The target is a helix-turn-helix protein from Bacteroidales, possibly one domain of a longer chain: MTRIKEILKEKGMTVNQLADMLDISRQALSKQIQGKMLVETAQRIADALSVPMWQLFASPSDIQKADGSLVCPKCGTPLELKIKE

The starting antibody Fv, with VH and VL each numbered sequentially: VH: EVQLLESGGGLVQPGGSLRLSCAASGFTFSNYDMSWVRQAPGKGLEWVSAIDGSRGETYYADSVKGRFTISRDNSKNTLYLQMNSLRDEDTAVYYCAKDQYPNDFGSLLDWGQGTLVTVSS VL: DIQMTQSPSSLSASVGDRVTITCQASQDLWPFLNWYQQRPGKAPKLLIFEDDFLQTGVPSRFSGSGSGTDFTFTISSLQPEDIATYYCQQDDEVPFTFGQGTKLEIK

Every structure and every effect on binding described here is a computed prediction, not a laboratory measurement.

## Candidate 1: VH Tyr101Phe + VL Asp51Ala

VH Tyr101, in CDR-H3, rests against target Asn16 and Arg26. VL Asp51, in CDR-L2, forms a salt bridge with target Lys5. Where does this candidate land relative to the starting design?

On par, by prediction, so neither swap is kept. Phe101 retains only Asn16, and Ala51 makes no lasting contact. VL Glu50 now pairs with target Lys5, which may cover for the missing charge.

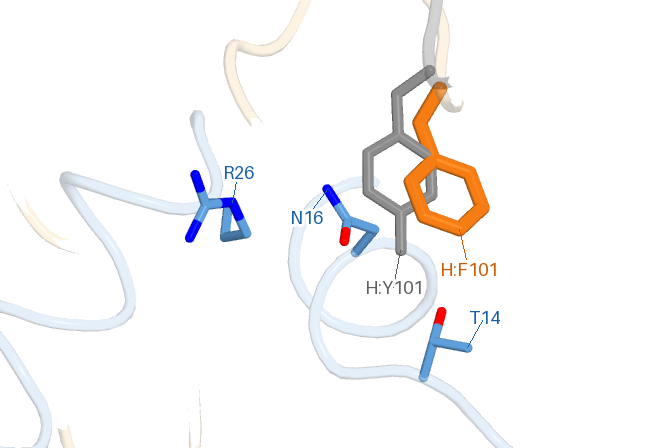
VH Tyr101Phe near target Thr14, Asn16 and Arg26, with the old side chain gray, the new one orange and target residues blue. These views use one predicted model apiece and draw its polar contacts as dashes; a bond that most other predictions lack is treated as absent in the text.

## Candidate 2: VH Tyr101Glu

Here an acid replaces the ring lying against target Asn16 and Arg26. Is that deleterious to binding?

No, it is predicted to be neutral, and Tyr101 stays. Glu101 only grazes Asn16, and VL Asp52 loses its salt bridge to target Lys5 and backbone hydrogen bond to Lys9. The ring appears dispensable.

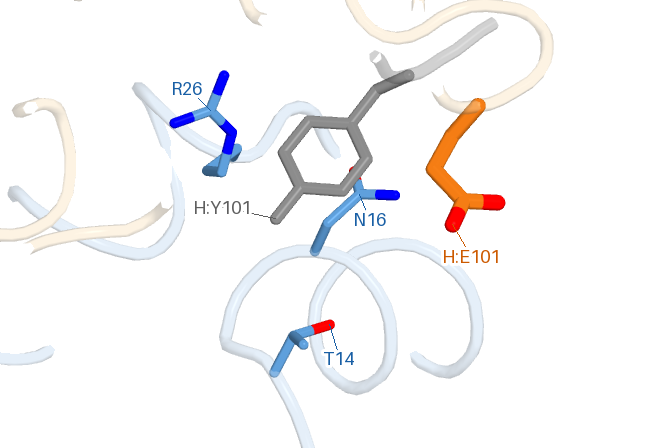
VH Tyr101Glu near target Thr14, Asn16 and Arg26.

## Candidate 3: VL Pro31Val + Phe53His

VL Pro31, in CDR-L1, touches target Val15 and makes a backbone hydrogen bond to Arg26. VL Phe53, in CDR-L2, covers target Lys9, Met13 and Thr14. Good idea or bad idea to swap both?

Neither, really: predicted binding holds steady, and the pair is dropped. Val31 leans on Lys5 instead, and His53 keeps only Thr14. Hydrogen bonds from VL Asp92 to target Ser30 and Gln34 may offset the lost packing.

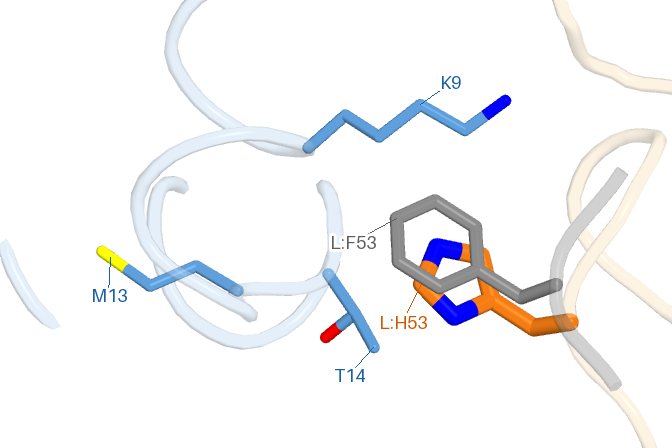
VL Phe53His near target Lys9, Met13 and Thr14.

## Candidate 4: VL Glu50Ser + Phe53Gly

VL Glu50, in CDR-L2, sits against target Thr14 and Val15 and hydrogen-bonds to the backbone of Val15 and Asn16. VL Phe53 lies over target Lys9, Met13 and Thr14. Is shrinking both worth pursuing?

No, it is predicted to bind worse, with no reliable placement on the target. Serine probably cannot reach the backbone as glutamate does, and glycine offers no side chain for packing. Either loss could be responsible.

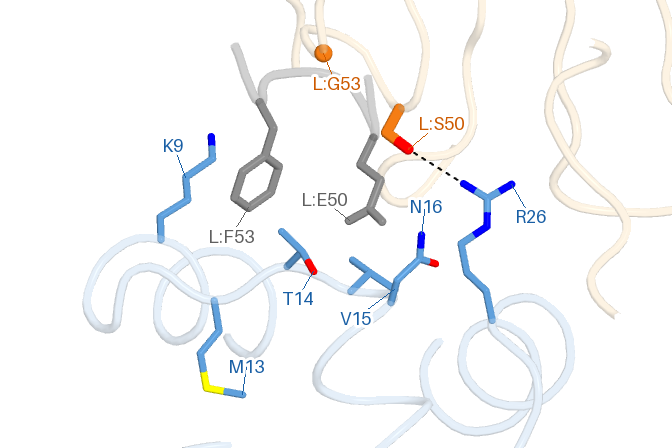
VL Glu50Ser + Phe53Gly near target Lys9, Met13, Thr14, Val15, Asn16 and Arg26.

## Candidate 5: VH Tyr101Phe + VL Glu50Arg

VH Tyr101 contacts target Asn16 and Arg26, while VL Glu50 holds the backbone of target Val15 and Asn16. Where does this pair land relative to the best design so far?

Far below it in the prediction, and the binding arrangement is uncertain. Phe101 is tolerated in candidate 1, so suspicion falls on Arg50. A carboxylate suits exposed backbone NH groups near the start of a helix. Arginine cannot accept their hydrogen bonds, and it brings positive charge toward target Lys5 and Arg26.

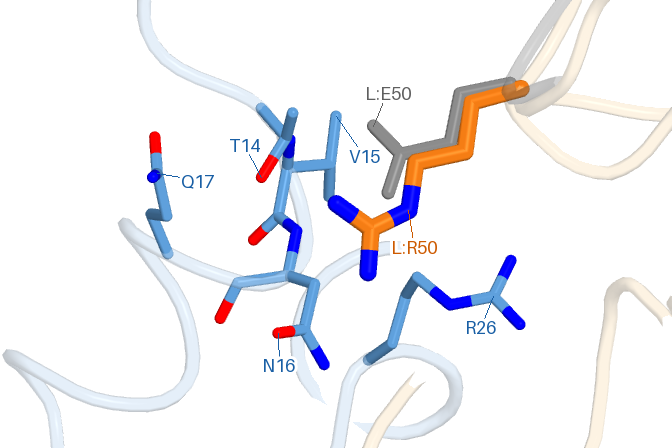
VL Glu50Arg, laid onto the earlier design's pose, near target Thr14, Val15, Asn16, Gln17 and Arg26.

## Candidate 6: VH Asp104Glu + Phe105Tyr

In CDR-H3, VH Asp104 hydrogen-bonds to target Asn16 and forms a salt bridge with Arg26. VH Phe105 makes backbone hydrogen bonds to target Arg26 and Gln27. Are these swaps deleterious?

No, they are computed to be neutral, and neither is kept. Glu104 preserves both partners and adds packing against Arg26, but approaches the like charge of target Asp20. Tyr105 loses the Gln27 bond. Gains and losses may cancel.

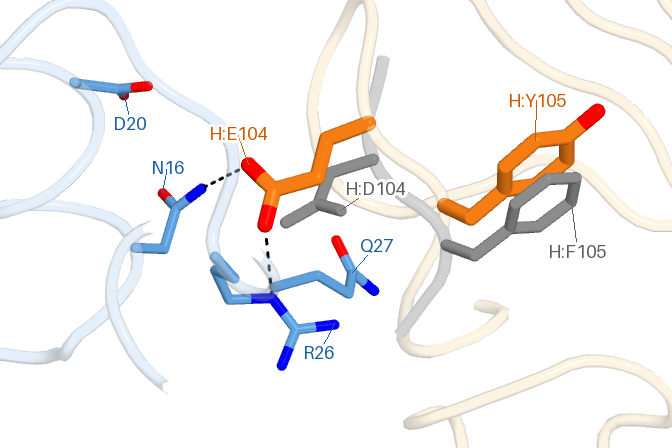
VH Asp104Glu + Phe105Tyr near target Asn16, Asp20, Arg26 and Gln27.

## Candidate 7: VH Tyr101Phe + VL Phe32Leu

VH Tyr101 meets target Asn16 and Arg26. VL Phe32, in CDR-L1, lies along target Arg26, Gln27 and Ser30. Trimming both: good idea or bad?

Good idea: predicted affinity rises, and this becomes the best design so far. Phe101 touches only Asn16, while Leu32 keeps the old ring's partners. VL Pro31 now reaches target Ser30, and VL Asp91 gains a backbone hydrogen bond to target Gln27. The smaller leucine may let the light chain settle against this helix, though it is not tested alone.

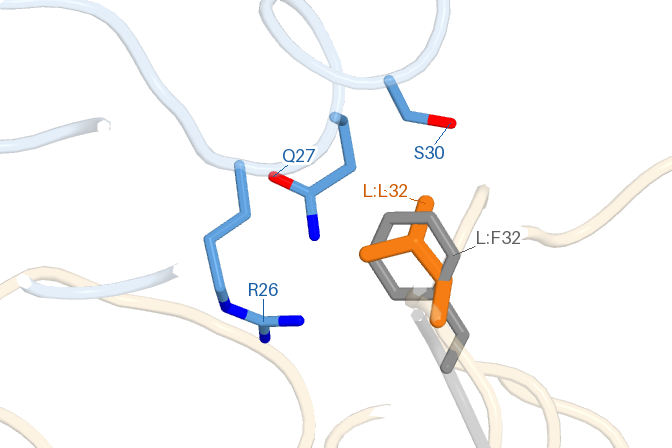
VL Phe32Leu near target Arg26, Gln27 and Ser30.

## Candidate 8: VH Asp104Gln

VH Asp104 hydrogen-bonds to target Asn16 and both presses against and pairs with Arg26. Is an uncharged amide worth pursuing here?

Not for binding, which is predicted to be unchanged, so Asp104 stays. Gln104 hydrogen-bonds to target Asp20 and the backbone of Ile24 and Arg26, and touches Ser25. These contacts plausibly replace the salt bridge.

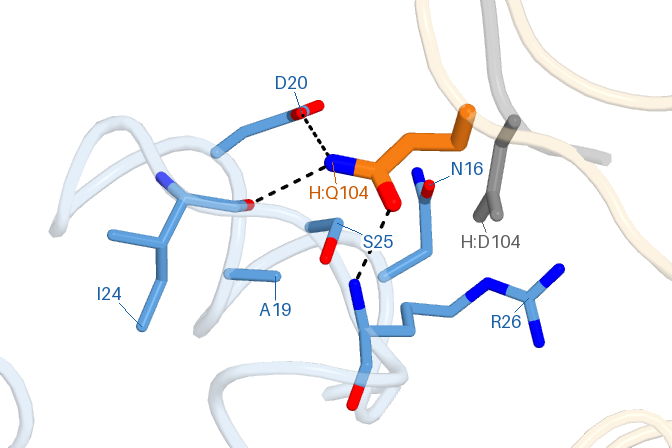
VH Asp104Gln near target Asn16, Ala19, Asp20, Ile24, Ser25 and Arg26.

## Candidate 9: VL Glu50Met + Asp52Glu

VL Glu50 still grips the backbone of target Val15 and Asn16, and now also makes a backbone hydrogen bond to Lys5. Nearby, VL Asp52 forms salt bridges with target Lys5 and Lys9. Where does this candidate land?

Far below the best design so far, by prediction, with no dependable docking arrangement. Glu52 keeps its charge, whereas methionine has no carboxylate for the target backbone. That makes position 50 the likelier cause, although the longer acid at 52 may contribute.

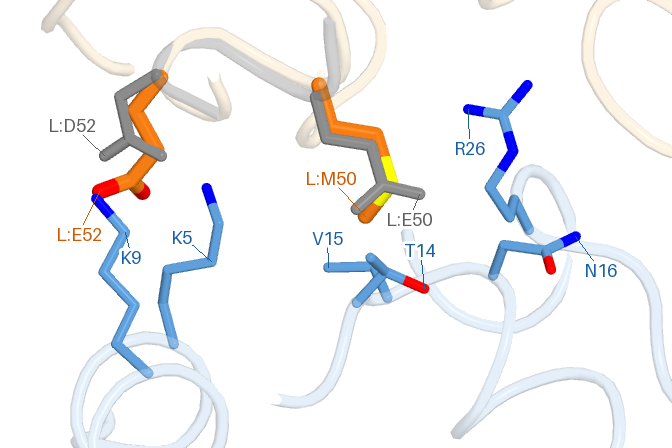
VL Glu50Met + Asp52Glu, laid onto the earlier design's pose, near target Lys5, Lys9, Thr14, Val15, Asn16 and Arg26.

## Candidate 10: VL Asp92Asn

VL Asp92, in CDR-L3, only brushes target Gln27 and Lys31. Is removing its charge deleterious?

No, the modelled effect is neutral, and Asp92 stays. Asn92 hydrogen-bonds to target Ser30, and VH Phe101 reaches target Arg26. Either polar side chain seems acceptable here.

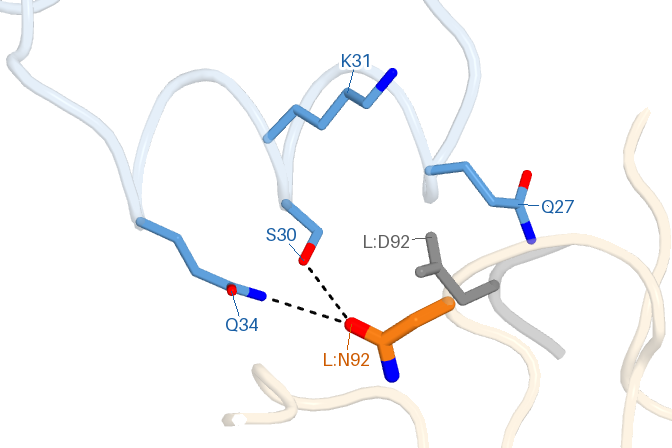
VL Asp92Asn near target Gln27, Ser30, Lys31 and Gln34.

## Candidate 11: VL Phe49Leu + Asp51Phe

VL Phe49, a framework residue, rests on target Thr14, and VL Asp51 now just skims target Lys5. Good idea or bad?

Bad idea: predicted binding drops. Neither new residue holds a contact, and VL Phe53 loses target Lys9. Leucine may fall short of Thr14, or a bulky ring at 51 may disturb the loop; the pair cannot separate these explanations.

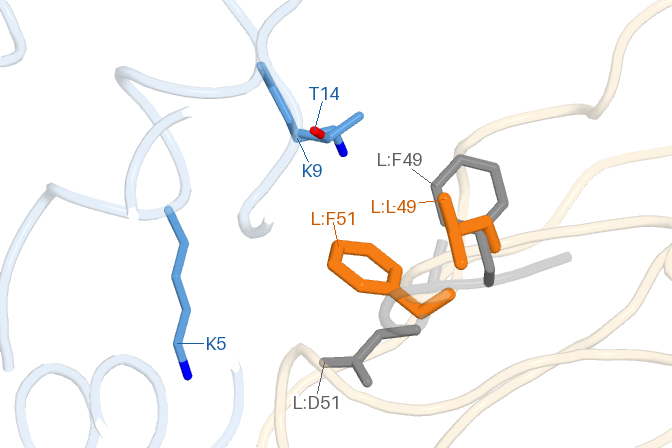
VL Phe49Leu + Asp51Phe near target Lys5, Lys9 and Thr14.

## Candidate 12: VH Gln100Leu + VL Leu29Val

VH Gln100, in CDR-H3, has no persistent target contact. VL Leu29, in CDR-L1, lightly touches target Ser30 and Gln34. Are these swaps worth pursuing?

Yes, the candidate is predicted to bind better, and both carry forward. Leu100 stays off the target and Val29 only grazes Gln34. VH Phe101 gains target Arg26, and VL Asp92 hydrogen-bonds to target Ser30. Similar contacts bring no gain in candidate 10, so they explain little; an indirect effect on loop shape is possible.

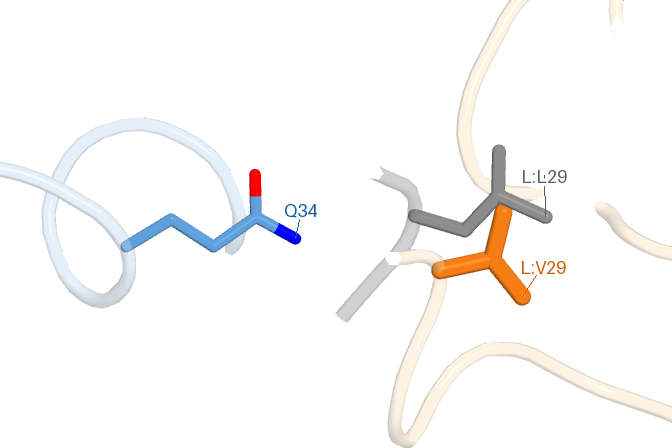
VL Leu29Val near target Gln34.

## Candidate 13: VH Asp104Glu + VL Asp51Asn

VH Asp104 lies against target Arg26 and forms a salt bridge with it. VL Asp51 has only a glancing contact with target Lys9. Where does this pair land?

Far below the best design so far, in the prediction. Glu104 keeps the salt bridge and adds contacts with target Ser25 and the Arg26 backbone, but again nears Asp20. Asn51 holds no contact. Repulsion may contribute, yet candidate 6 tolerates Glu104 and candidate 1 tolerates losing Asp51, so the size of the drop is unexplained.

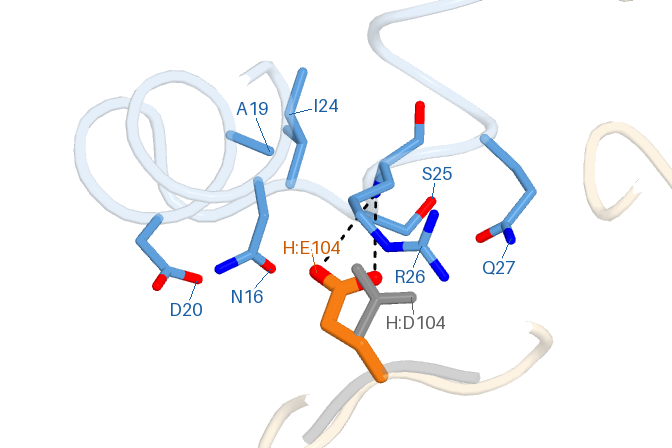
VH Asp104Glu near target Asn16, Ala19, Asp20, Ile24, Ser25, Arg26 and Gln27.

## Candidate 14: VL Phe53His

VL Phe53 now covers target Met13 and Thr14. Is a smaller, more polar ring deleterious?

No, it is predicted to be neutral, and Phe53 stays. His53 keeps Thr14 but lets go of Met13, suggesting that the Met13 contact adds little.

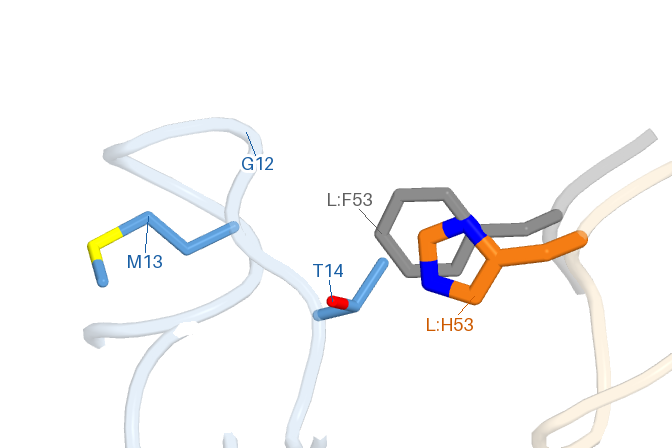
VL Phe53His near target Gly12, Met13 and Thr14.

## Candidate 15: VL Pro31Val

VL Pro31 now sits against target Lys5 and Val15. Valine on its own: good idea or bad?

Good idea: predicted affinity rises greatly, and the swap is kept. Val31 touches only Lys5, while neighboring VL Trp30 leaves Lys5 and gains target Ile4, Val15 and Ser30. Releasing proline's backbone constraint may seat the tryptophan better. The same swap brings no gain in candidate 3, with His53 and an earlier background, so its benefit seems to depend on context.

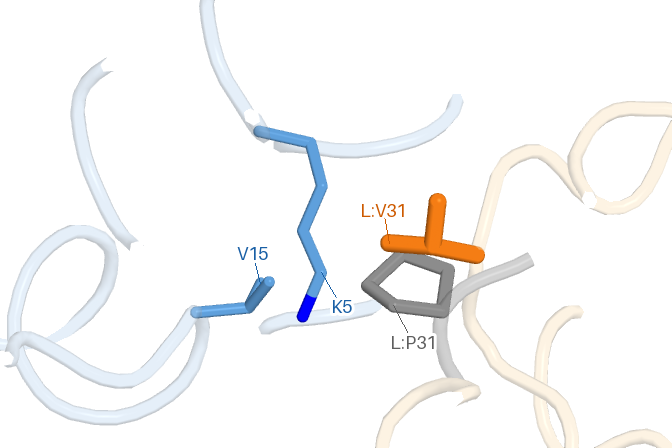
VL Pro31Val near target Lys5 and Val15.

## Candidate 16: VH Phe101Tyr + Phe105Gly

VH Phe101 touches target Asn16, and VH Phe105 makes backbone hydrogen bonds to target Arg26 and Gln27. Is this pair worth pursuing?

Not for binding, which is computed to be about the same, so neither swap is kept. Tyr101 retains Asn16, and Gly105 preserves the hydrogen bonds. Position 105 appears to work through its main chain.

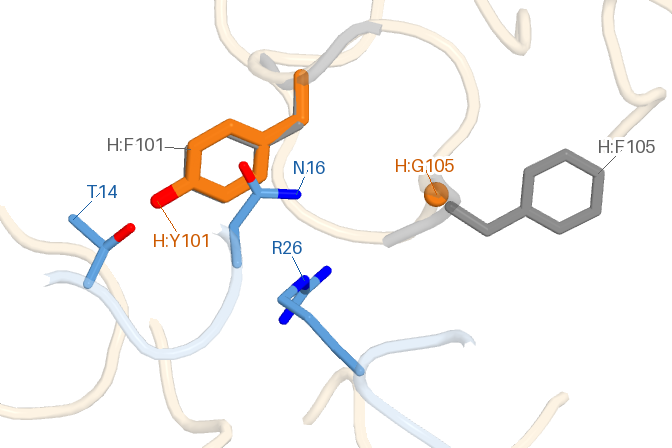
VH Phe101Tyr + Phe105Gly near target Thr14, Asn16 and Arg26.

## What does this target want?

The best design overall is candidate 15, carrying VH Gln100Leu + Tyr101Phe and VL Leu29Val + Pro31Val + Phe32Leu. It has a confidently modelled interface and is predicted to bind far better than the start.

Its sequence: VH: EVQLLESGGGLVQPGGSLRLSCAASGFTFSNYDMSWVRQAPGKGLEWVSAIDGSRGETYYADSVKGRFTISRDNSKNTLYLQMNSLRDEDTAVYYCAKDLFPNDFGSLLDWGQGTLVTVSS VL: DIQMTQSPSSLSASVGDRVTITCQASQDVWVLLNWYQQRPGKAPKLLIFEDDFLQTGVPSRFSGSGSGTDFTFTISSLQPEDIATYYCQQDDEVPFTFGQGTKLEIK

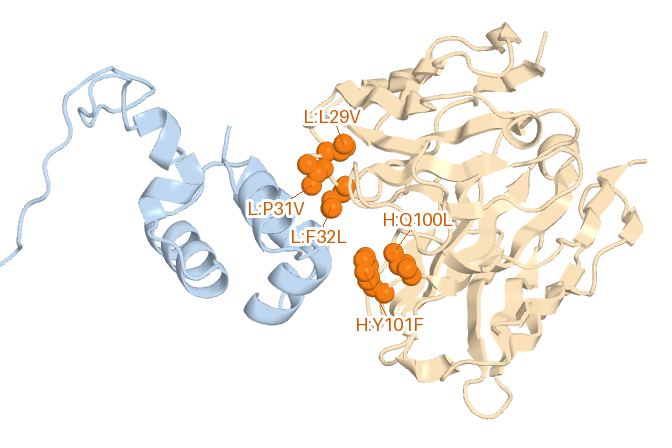
The whole final complex, with the target pale blue, the binder pale orange and side chains that differ from the start as orange spheres.

The predictions favor acids facing the target's basic residues: VL Asp52 at Lys5 and Lys9, VH Asp104 and VL Asp91 at Arg26, and VL Asp92 and Glu93 at Lys31. Most of all, they favor VL Glu50 against the backbone of target Val15 and Asn16. Every candidate replacing it fares worse, though each also carries another swap.

For packing, they favor VL Trp30, itself never swapped, against target Ile4, Val15, Ser30 and Ile33, with compact aliphatic residues at VL 29, 31 and 32. Rings at VL 49 and 53 cover target Thr14. There is more freedom at VH 101 and 105, and amides are tolerated at VH 104 and VL 92.

The predictions argue against removing or reversing the charge at VL 50, against VL Phe49Leu + Asp51Phe, and against VH Asp104Glu + VL Asp51Asn.